Stepwise changes to a minibinder against FlgN

The target is the FlgN protein from Brevibacillus.

Target sequence: MAHVNELFAVLDNLTELHQALYTLAMEKREVLVKNDMQQLTDLVKKEQQLLKAVQRTELLRKDMTNTIFNEKGVAVTDGTLQDVIRLCTDVEMKNQLAQRREELLRVIGKLKEENEQNQQLLEYSLDFVNMSLDLFTDRPEEDFIYKNPVNQQLHSSTNRSIFNHKA

Starting minibinder: MSRRERERERERRRRAIRELARLIEELEERGADPELIEFARAILRSFWNGMIYYDDTDDYWRI

A model of the two together, with the target as the first chain:
Amino acid sequence: MAHVNELFAVLDNLTELHQALYTLAMEKREVLVKNDMQQLTDLVKKEQQLLKAVQRTELLRKDMTNTIFNEKGVAVTDGTLQDVIRLCTDVEMKNQLAQRREELLRVIGKLKEENEQNQQLLEYSLDFVNMSLDLFTDRPEEDFIYKNPVNQQLHSSTNRSIFNHKA
Amino acid sequence: MSRRERERERERRRRAIRELARLIEELEERGADPELIEFARAILRSFWNGMIYYDDTDDYWRI
């Protein structure tokens, strides 16, 4: 009984977090259209915070689902909320779980659609950065070895650079 | 969305992340405008957030 009430609260929190991510995804669309560097930086930080909260809350949901299965003596690993609904014999609790599941899936669907649209805009923003780099590379470089990515192996310094510049 | 369509979207994000990582390194080596570098990092973070939390966590739409 108490575990089901906690599950209701966790599902409501997941829905609220996804609604916030959906609102942020709509704001991101405008920011990407404008190529607003400062607003994108601030928005992405907030997005990351919300995603971390989703991850933590989803871990709680999974743990509560597993606890319910253990109480019922069902050996299911990684069971879903739909599995919990199928095992629930109390009609009112079953209906409340199903209602929350349906609402969460609805918000997830809206967020996924916005994320797919923003994906194309992110690629255009990348094109803008590439074009800006071409303007900078018209100047002579001071370079003693040939190459350009002199040291070649690629990408490990990229991860380090990304994190080094995050304030 | 079909499974194949989700996989193609993941690959597009992975390619964009790799390209952007190389671009950021080149911008830094050439001494590009710090604001441009920070913008490129924000774009990279946005692709990464999509890859890590939206695409790689398929479990959460298996609710």

All structures and outcomes here are computed, and none has been measured in a laboratory.

The first step changes glutamate 38 to glycine and asparagine 49 to arginine, both in the binder's second helix, and is predicted to leave a poorer binder than the start. Asn49 hydrogen-bonds to target Glu47 and touches Leu51. Arg49 lies against target Gln48 and Leu51 without that bond, and the binder shifts, losing the salt bridge from its Arg12 to target Glu123. Position 38 only grazes the target either way, but glycine may also destabilize the helix. The start remains the running best.

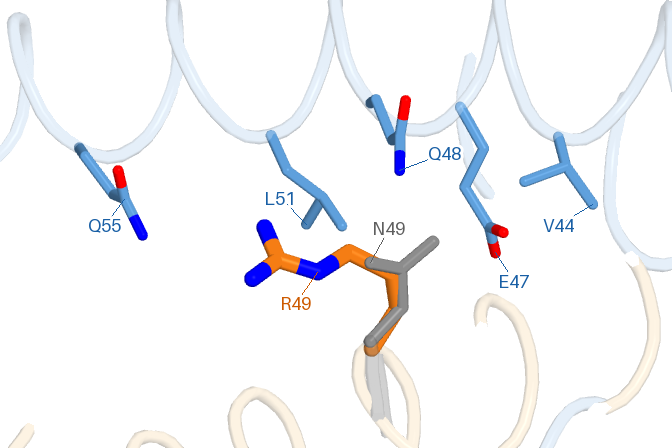
Asparagine 49 to arginine near target Glu47, Gln48 and Leu51, with the old side chain gray, the new one orange and target residues blue. Only one of the repeated predictions is pictured each time, with dashes for its possible hydrogen bonds; the text follows the consensus of the predictions, so the two can differ.

For the variant with arginine 45 to valine and asparagine 49 to glycine, the predicted affinity declines. Val45 keeps the arginine's contacts with target Val44 and Gln48, whereas Gly49 gives up the bond to target Glu47 and scarcely reaches Leu51. The pose shifts again. Lost contact at position 49 is a plausible cause, though valine and glycine are also both poor helix formers. Neither change is kept.

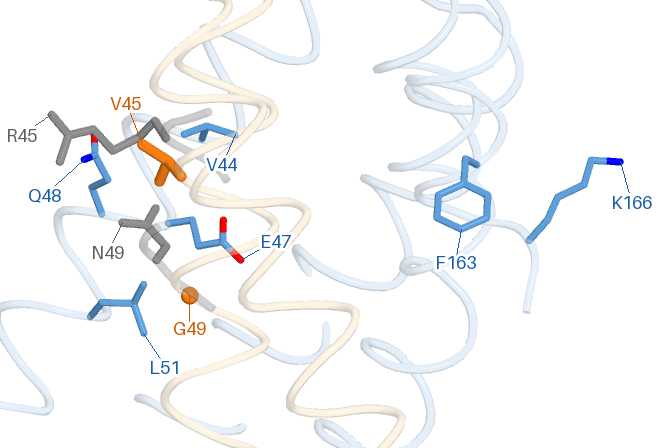
Arginine 45 to valine and asparagine 49 to glycine, near target Val44, Glu47, Gln48 and Leu51.

With arginine 13 to tryptophan and leucine 36 to isoleucine, the binder's hold on the target is expected to stay about the same. In the first helix, Trp13 adds target Glu116 to the existing contact with Gln119. In the second, Ile36 trades target Val129, Ser132 and Phe136 for Phe128. Binder Tyr53 gains a hydrogen bond to target His18 while binder Glu19 loses one to target Asn130, so gains and losses may cancel. The running best stays.

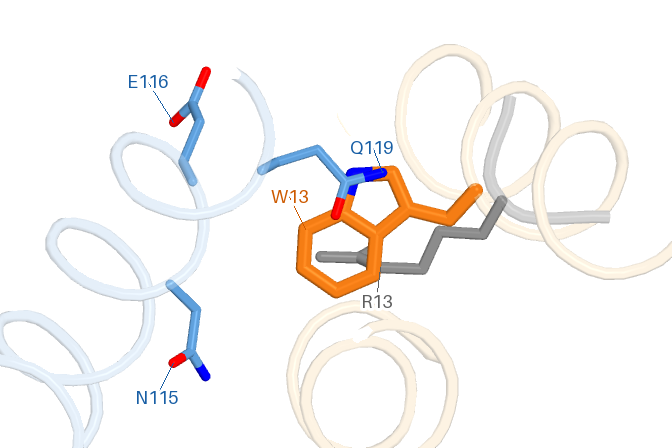
Arginine 13 to tryptophan, near target Asn115, Glu116 and Gln119.

Changing leucine 27 to tyrosine, arginine 30 to glutamine, asparagine 49 to phenylalanine and tyrosine 53 to tryptophan makes modelled binding little different. Tyr27 keeps target Leu133, adds Thr137 and hydrogen-bonds to Asp134 and Arg139, while Gln30 mostly withdraws from target Thr137. Phe49 loses the bond to target Glu47 but spreads to Leu21 and Asn115, and Trp53 leaves target Leu51 for His18, Leu21 and Leu111. The shifted pose costs the first helix its contacts with target Asn130, which may offset the added aromatic surface. None of these changes is kept.

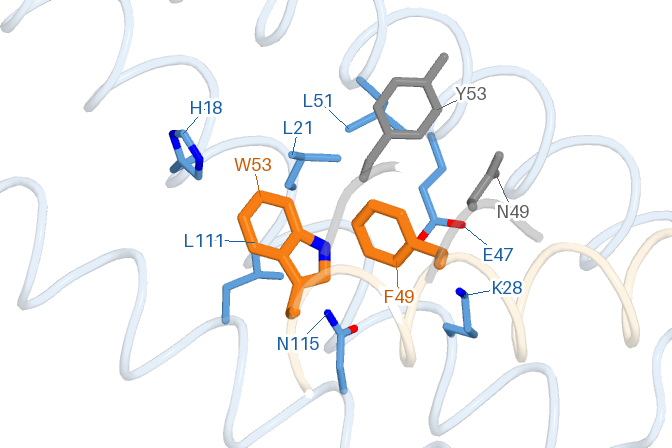
Asparagine 49 to phenylalanine and tyrosine 53 to tryptophan, near target His18, Leu21, Glu47, Leu51 and Leu111.

Engineered into the running best, arginine 22 to lysine and alanine 42 to tyrosine greatly loosen predicted binding, and both are dropped. The binder can no longer be placed reliably, so its new contacts are unknown. Arg22, in the first helix, has no stable target partner, but Ala42, in the second, sits against target Leu40 and Thr41. A tyrosine ring may be too bulky there, although it is not tested alone.

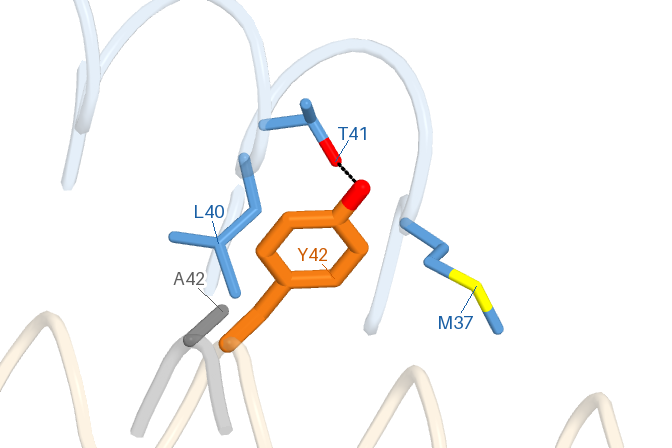
Alanine 42 to tyrosine, near target Met37, Leu40 and Thr41.

Against the running best, arginine 30 to serine with serine 46 to lysine is predicted to give a far poorer binder, again with no trustworthy pose. Arg30 originally touches target Thr137, and Ser46 hydrogen-bonds to target Lys28 while resting against Leu122. A lysine at 46 would put a long, positive side chain beside the target's own lysine, so crowding and repulsion are likely explanations. The pair is discarded.

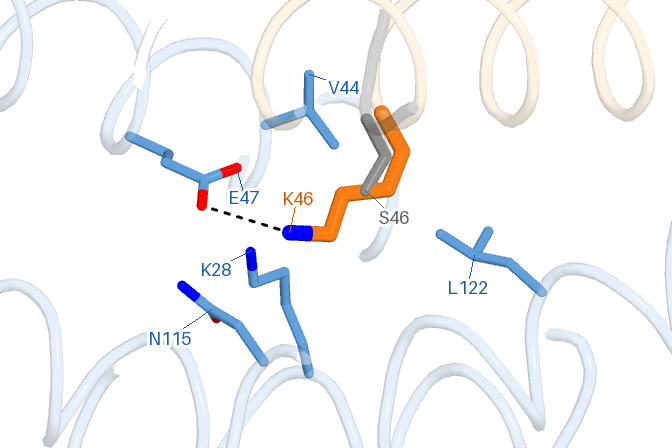
Serine 46 to lysine, near target Lys28, Val44, Glu47 and Leu122.

For tyrosine 53 to tryptophan alone, the computed affinity holds roughly steady. The larger ring keeps target Leu51 and reaches His18, Leu21 and Leu111, a largely nonpolar patch that suits it. The binder's terminal Ile63 meanwhile loses side-chain contact with target Arg101. Broader contact brings no clear gain, and the start remains the running best.

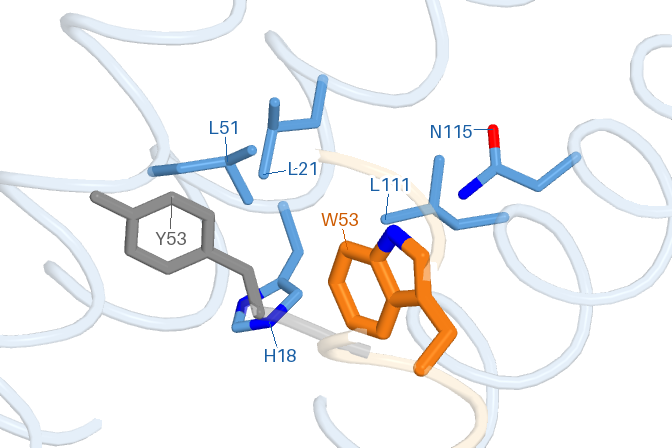
Tyrosine 53 to tryptophan near target His18, Leu21, Leu51 and Leu111, with the old binder laid onto the new pose.

When arginine 30 to glutamate and alanine 32 to proline are present, the binder's hold is expected to loosen. Pro32, in the loop between the helices, meets target Phe136 more fully than alanine does, but Glu30 loses target Thr137. The binder moves, and its Glu19 and Leu23 part from target Asn130 and its Glu26 from Leu133. This release of the first helix may contribute, though similar losses are tolerated in the fourth step. Both changes are dropped.

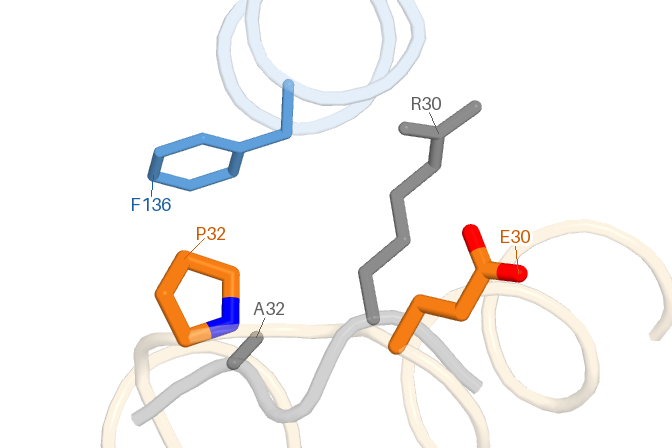
Arginine 30 to glutamate and alanine 32 to proline near target Phe136, with the old binder laid onto the new pose.

Changing phenylalanine 39 to tryptophan, phenylalanine 47 to tyrosine, asparagine 49 to tryptophan and isoleucine 63 to lysine makes predicted binding much weaker and leaves the pose unresolved. Phe39 originally nestles among target Asn35, Met37, Leu40, Phe128 and Val129, and Phe47 lies against target Gln119, Leu122 and Glu123. Asn49 bonds to target Glu47, and Ile63 meets target Leu81, Arg101 and Leu104. Larger rings could overfill their sites, and lysine is a poor match for leucines and an arginine, but no single cause can be isolated. The set is discarded.

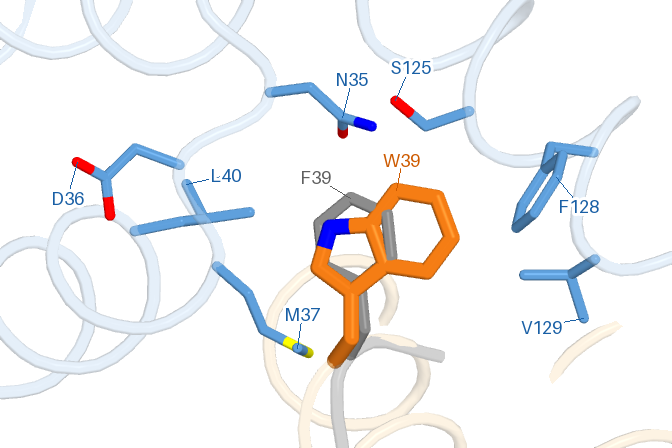
Phenylalanine 39 to tryptophan, near target Asn35, Met37, Leu40, Phe128 and Val129.

Introduced into the running best, isoleucine 43 to leucine tightens modelled binding. In the second helix, Ile43 touches target Ser125, and Leu43 keeps that contact while also reaching target Leu40. The pose adjusts, so that binder Asn49 gains a hydrogen bond to the backbone of target Val44 and binder Phe39 meets target Ser125, although a few other contacts lapse. The two side chains are the same size, so the benefit probably comes from leucine's different branching and its greater preference for helices. This variant becomes the running best.

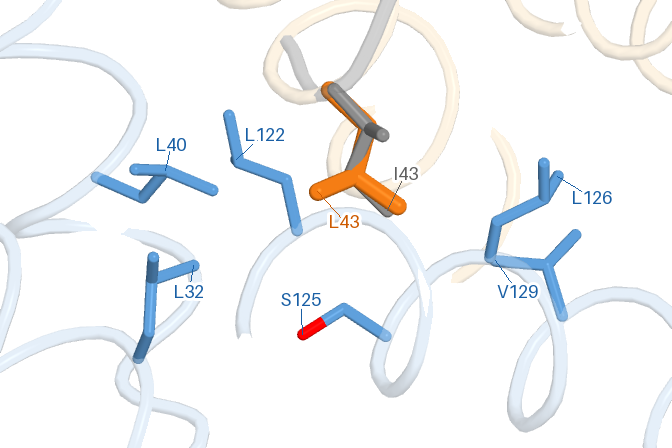
Isoleucine 43 to leucine, near target Leu40, Leu122, Ser125 and Val129.

Against the new running best, tyrosine 60 to methionine is predicted to leave the binder essentially unchanged. Near the end of the second helix, Tyr60 contacts target His18, Glu58 and Ile108, and Met60 retains His18 and Glu58. An aromatic ring thus appears dispensable here, but the change is not carried forward.

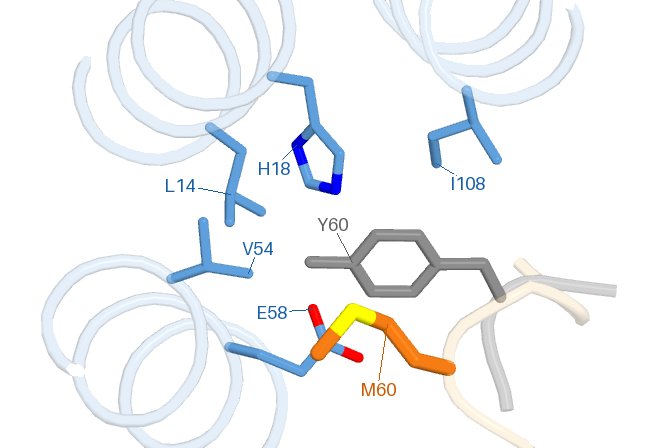
Tyrosine 60 to methionine, near target His18, Glu58 and Ile108.

For the variant combining arginine 30 to valine, tyrosine 53 to tryptophan, aspartate 56 to isoleucine and tyrosine 60 to methionine, the predicted affinity improves. Val30 keeps target Phe136 and lets go of Thr137. Trp53 exchanges target His18 for Ile108 while retaining Leu51, Leu111 and Lys112. Where Asp56 only brushes target Gln55, Ile56 settles against both Val54 and Gln55, and Met60 adds target Leu14 and Leu104 to the tyrosine's contacts. Together they appear to form a more continuous nonpolar face. Trp53 and Met60 are each neutral alone in earlier steps, so the gain may come from Ile56, Val30 or the combination. All four pass into the running best.

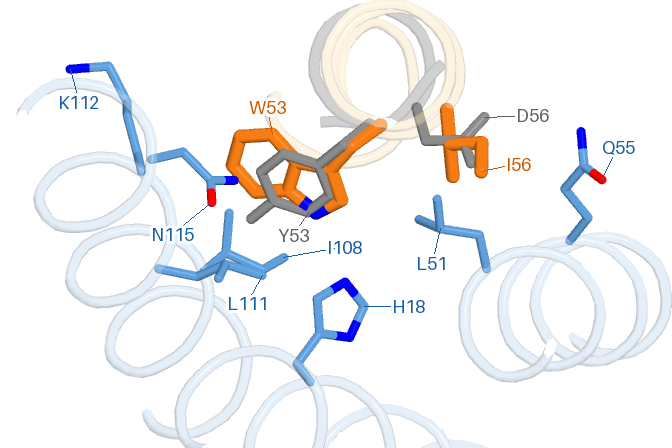
Tyrosine 53 to tryptophan and aspartate 56 to isoleucine, near target Leu51, Gln55, Ile108, Leu111 and Lys112.

With serine 46 to alanine, the binder's grip is expected to hold. Ala46 stays against target Leu122 but cannot hydrogen-bond to Lys28. Together with the earlier lysine variant, this suggests that small size matters more here than the hydroxyl group. The running best keeps serine.

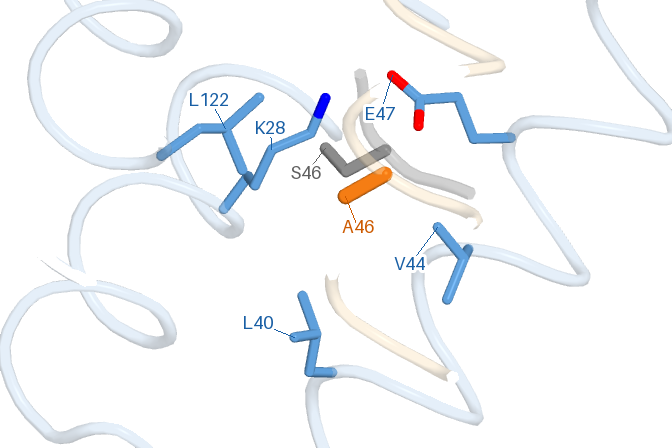
Serine 46 to alanine, near target Lys28 and Leu122.

Changing glutamate 29 to arginine makes no real difference to computed binding. Neither side chain, late in the first helix, forms a lasting contact with the target, which probably explains why a charge reversal is tolerated. Glutamate is retained.

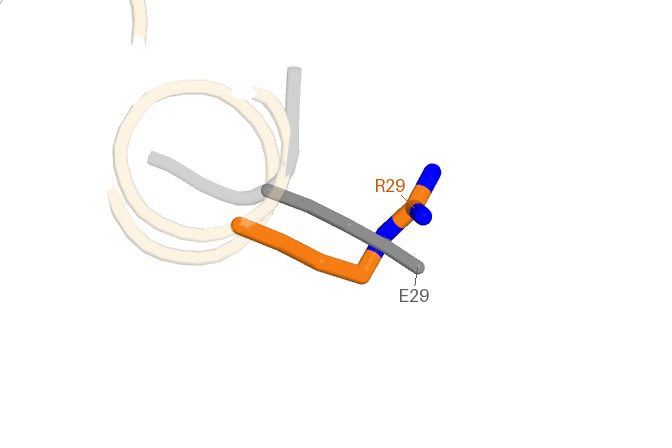
Glutamate 29 to arginine, with no target residue close enough to be drawn.

Built into the running best, glutamate 26 to aspartate and alanine 42 to glutamate preserve predicted binding. The shorter Asp26 still touches target Leu133. Glu42 keeps target Leu40 and adds a hydrogen bond to Thr41, without a net gain. Position 42 can therefore hold more than alanine, and if tyrosine caused the earlier loss, its rigid ring is a likelier reason than length alone. Neither change is adopted.

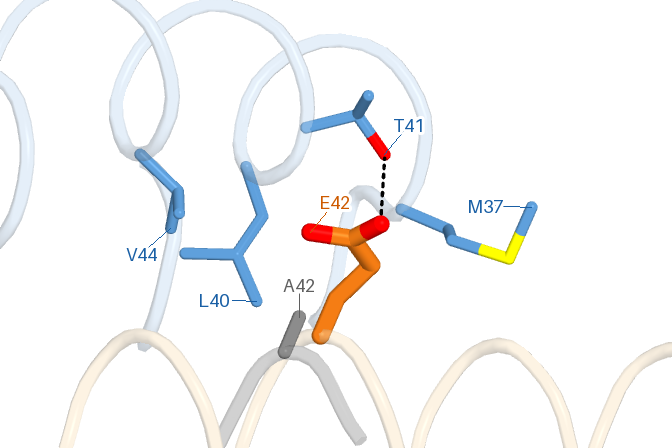
Alanine 42 to glutamate, near target Leu40 and Thr41.

Against the running best, arginine 13 to histidine with aspartate 59 to proline is predicted to give a comparable binder. His13 keeps the hydrogen bond that Arg13 now makes to target Gln119. Pro59 gives up a salt bridge to target Lys62, which seems to contribute little, and proline may be tolerated because it lies near the end of the helix. The running best stays.

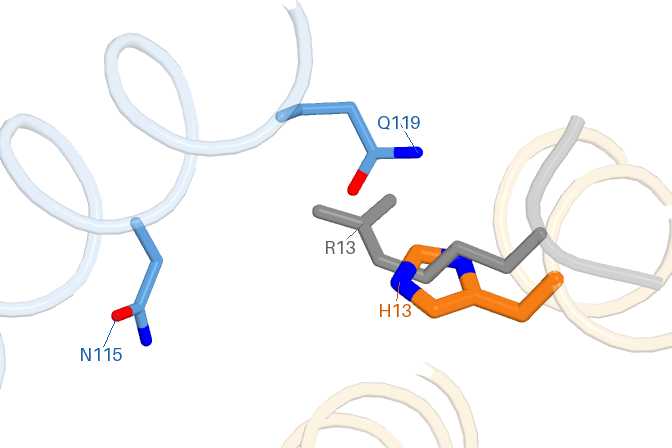
Arginine 13 to histidine, near target Asn115 and Gln119.

For the variant with arginine 13 to lysine and tyrosine 54 to glutamine, the modelled affinity improves, and both changes are kept. Lys13 loses the hydrogen bond to target Gln119 and only skims that residue. Gln54, in the second helix, loses the tyrosine's bond to target Glu116 and finds no steady partner. The contacts do not explain this gain, and neither change is tested alone.

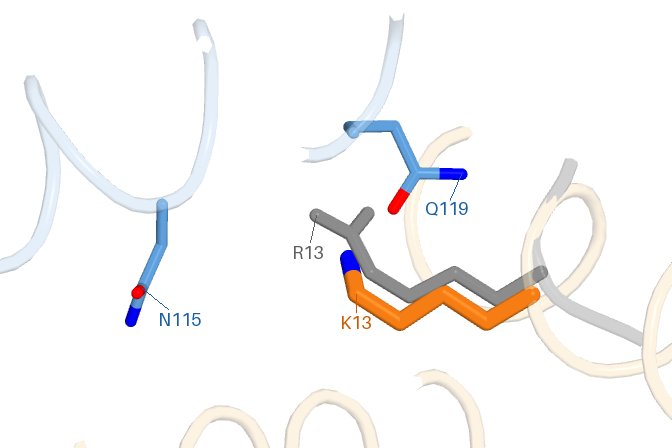
Arginine 13 to lysine, near target Asn115 and Gln119.

This variant is the best overall. It differs from the start by Lys13, Val30, Leu43, Trp53, Gln54, Ile56 and Met60, and is predicted to bind far better, with a confidently modelled interface.

Final sequence: MSRRERERERERKRRAIRELARLIEELEEVGADPELIEFARALLRSFWNGMIWQDITDDMWRI

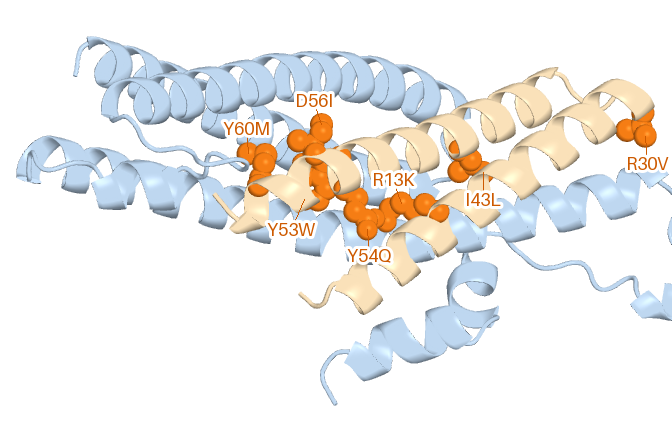
The whole final complex, with the target pale blue, the binder pale orange and side chains that differ from the start as orange spheres.

For FlgN, the predictions favor a long, mostly nonpolar face on the binder's second helix. Phe39 and Leu43 meet the target around Leu40, Ser125 and Val129, with leucine preferred to isoleucine at 43, and Phe47 covers target Leu122. Trp53, Ile56 and Met60, favored as a group with Val30, extend the face over target His18, Leu51, Val54, Leu104 and Ile108, and Ile63 continues it to Leu105. From the first helix, Leu20, Leu23 and Leu27 meet target Leu126, Val129 and Leu133.

Among polar positions, the predictions favor keeping Asn49, which bonds to target Glu47 and the Val44 backbone, and a small residue at 46. The links from binder Arg12 to target Glu123 and from binder Glu19 to target Asn130 persist in the best design, while positions 13, 29 and 59 appear permissive. The changes to avoid, all seen only in combination, are tyrosine at 42, lysine at 46, arginine or glycine at 49, and enlarging 39, 47 and 49 together with a lysine at 63. Added contacts alone do not reliably improve predicted binding.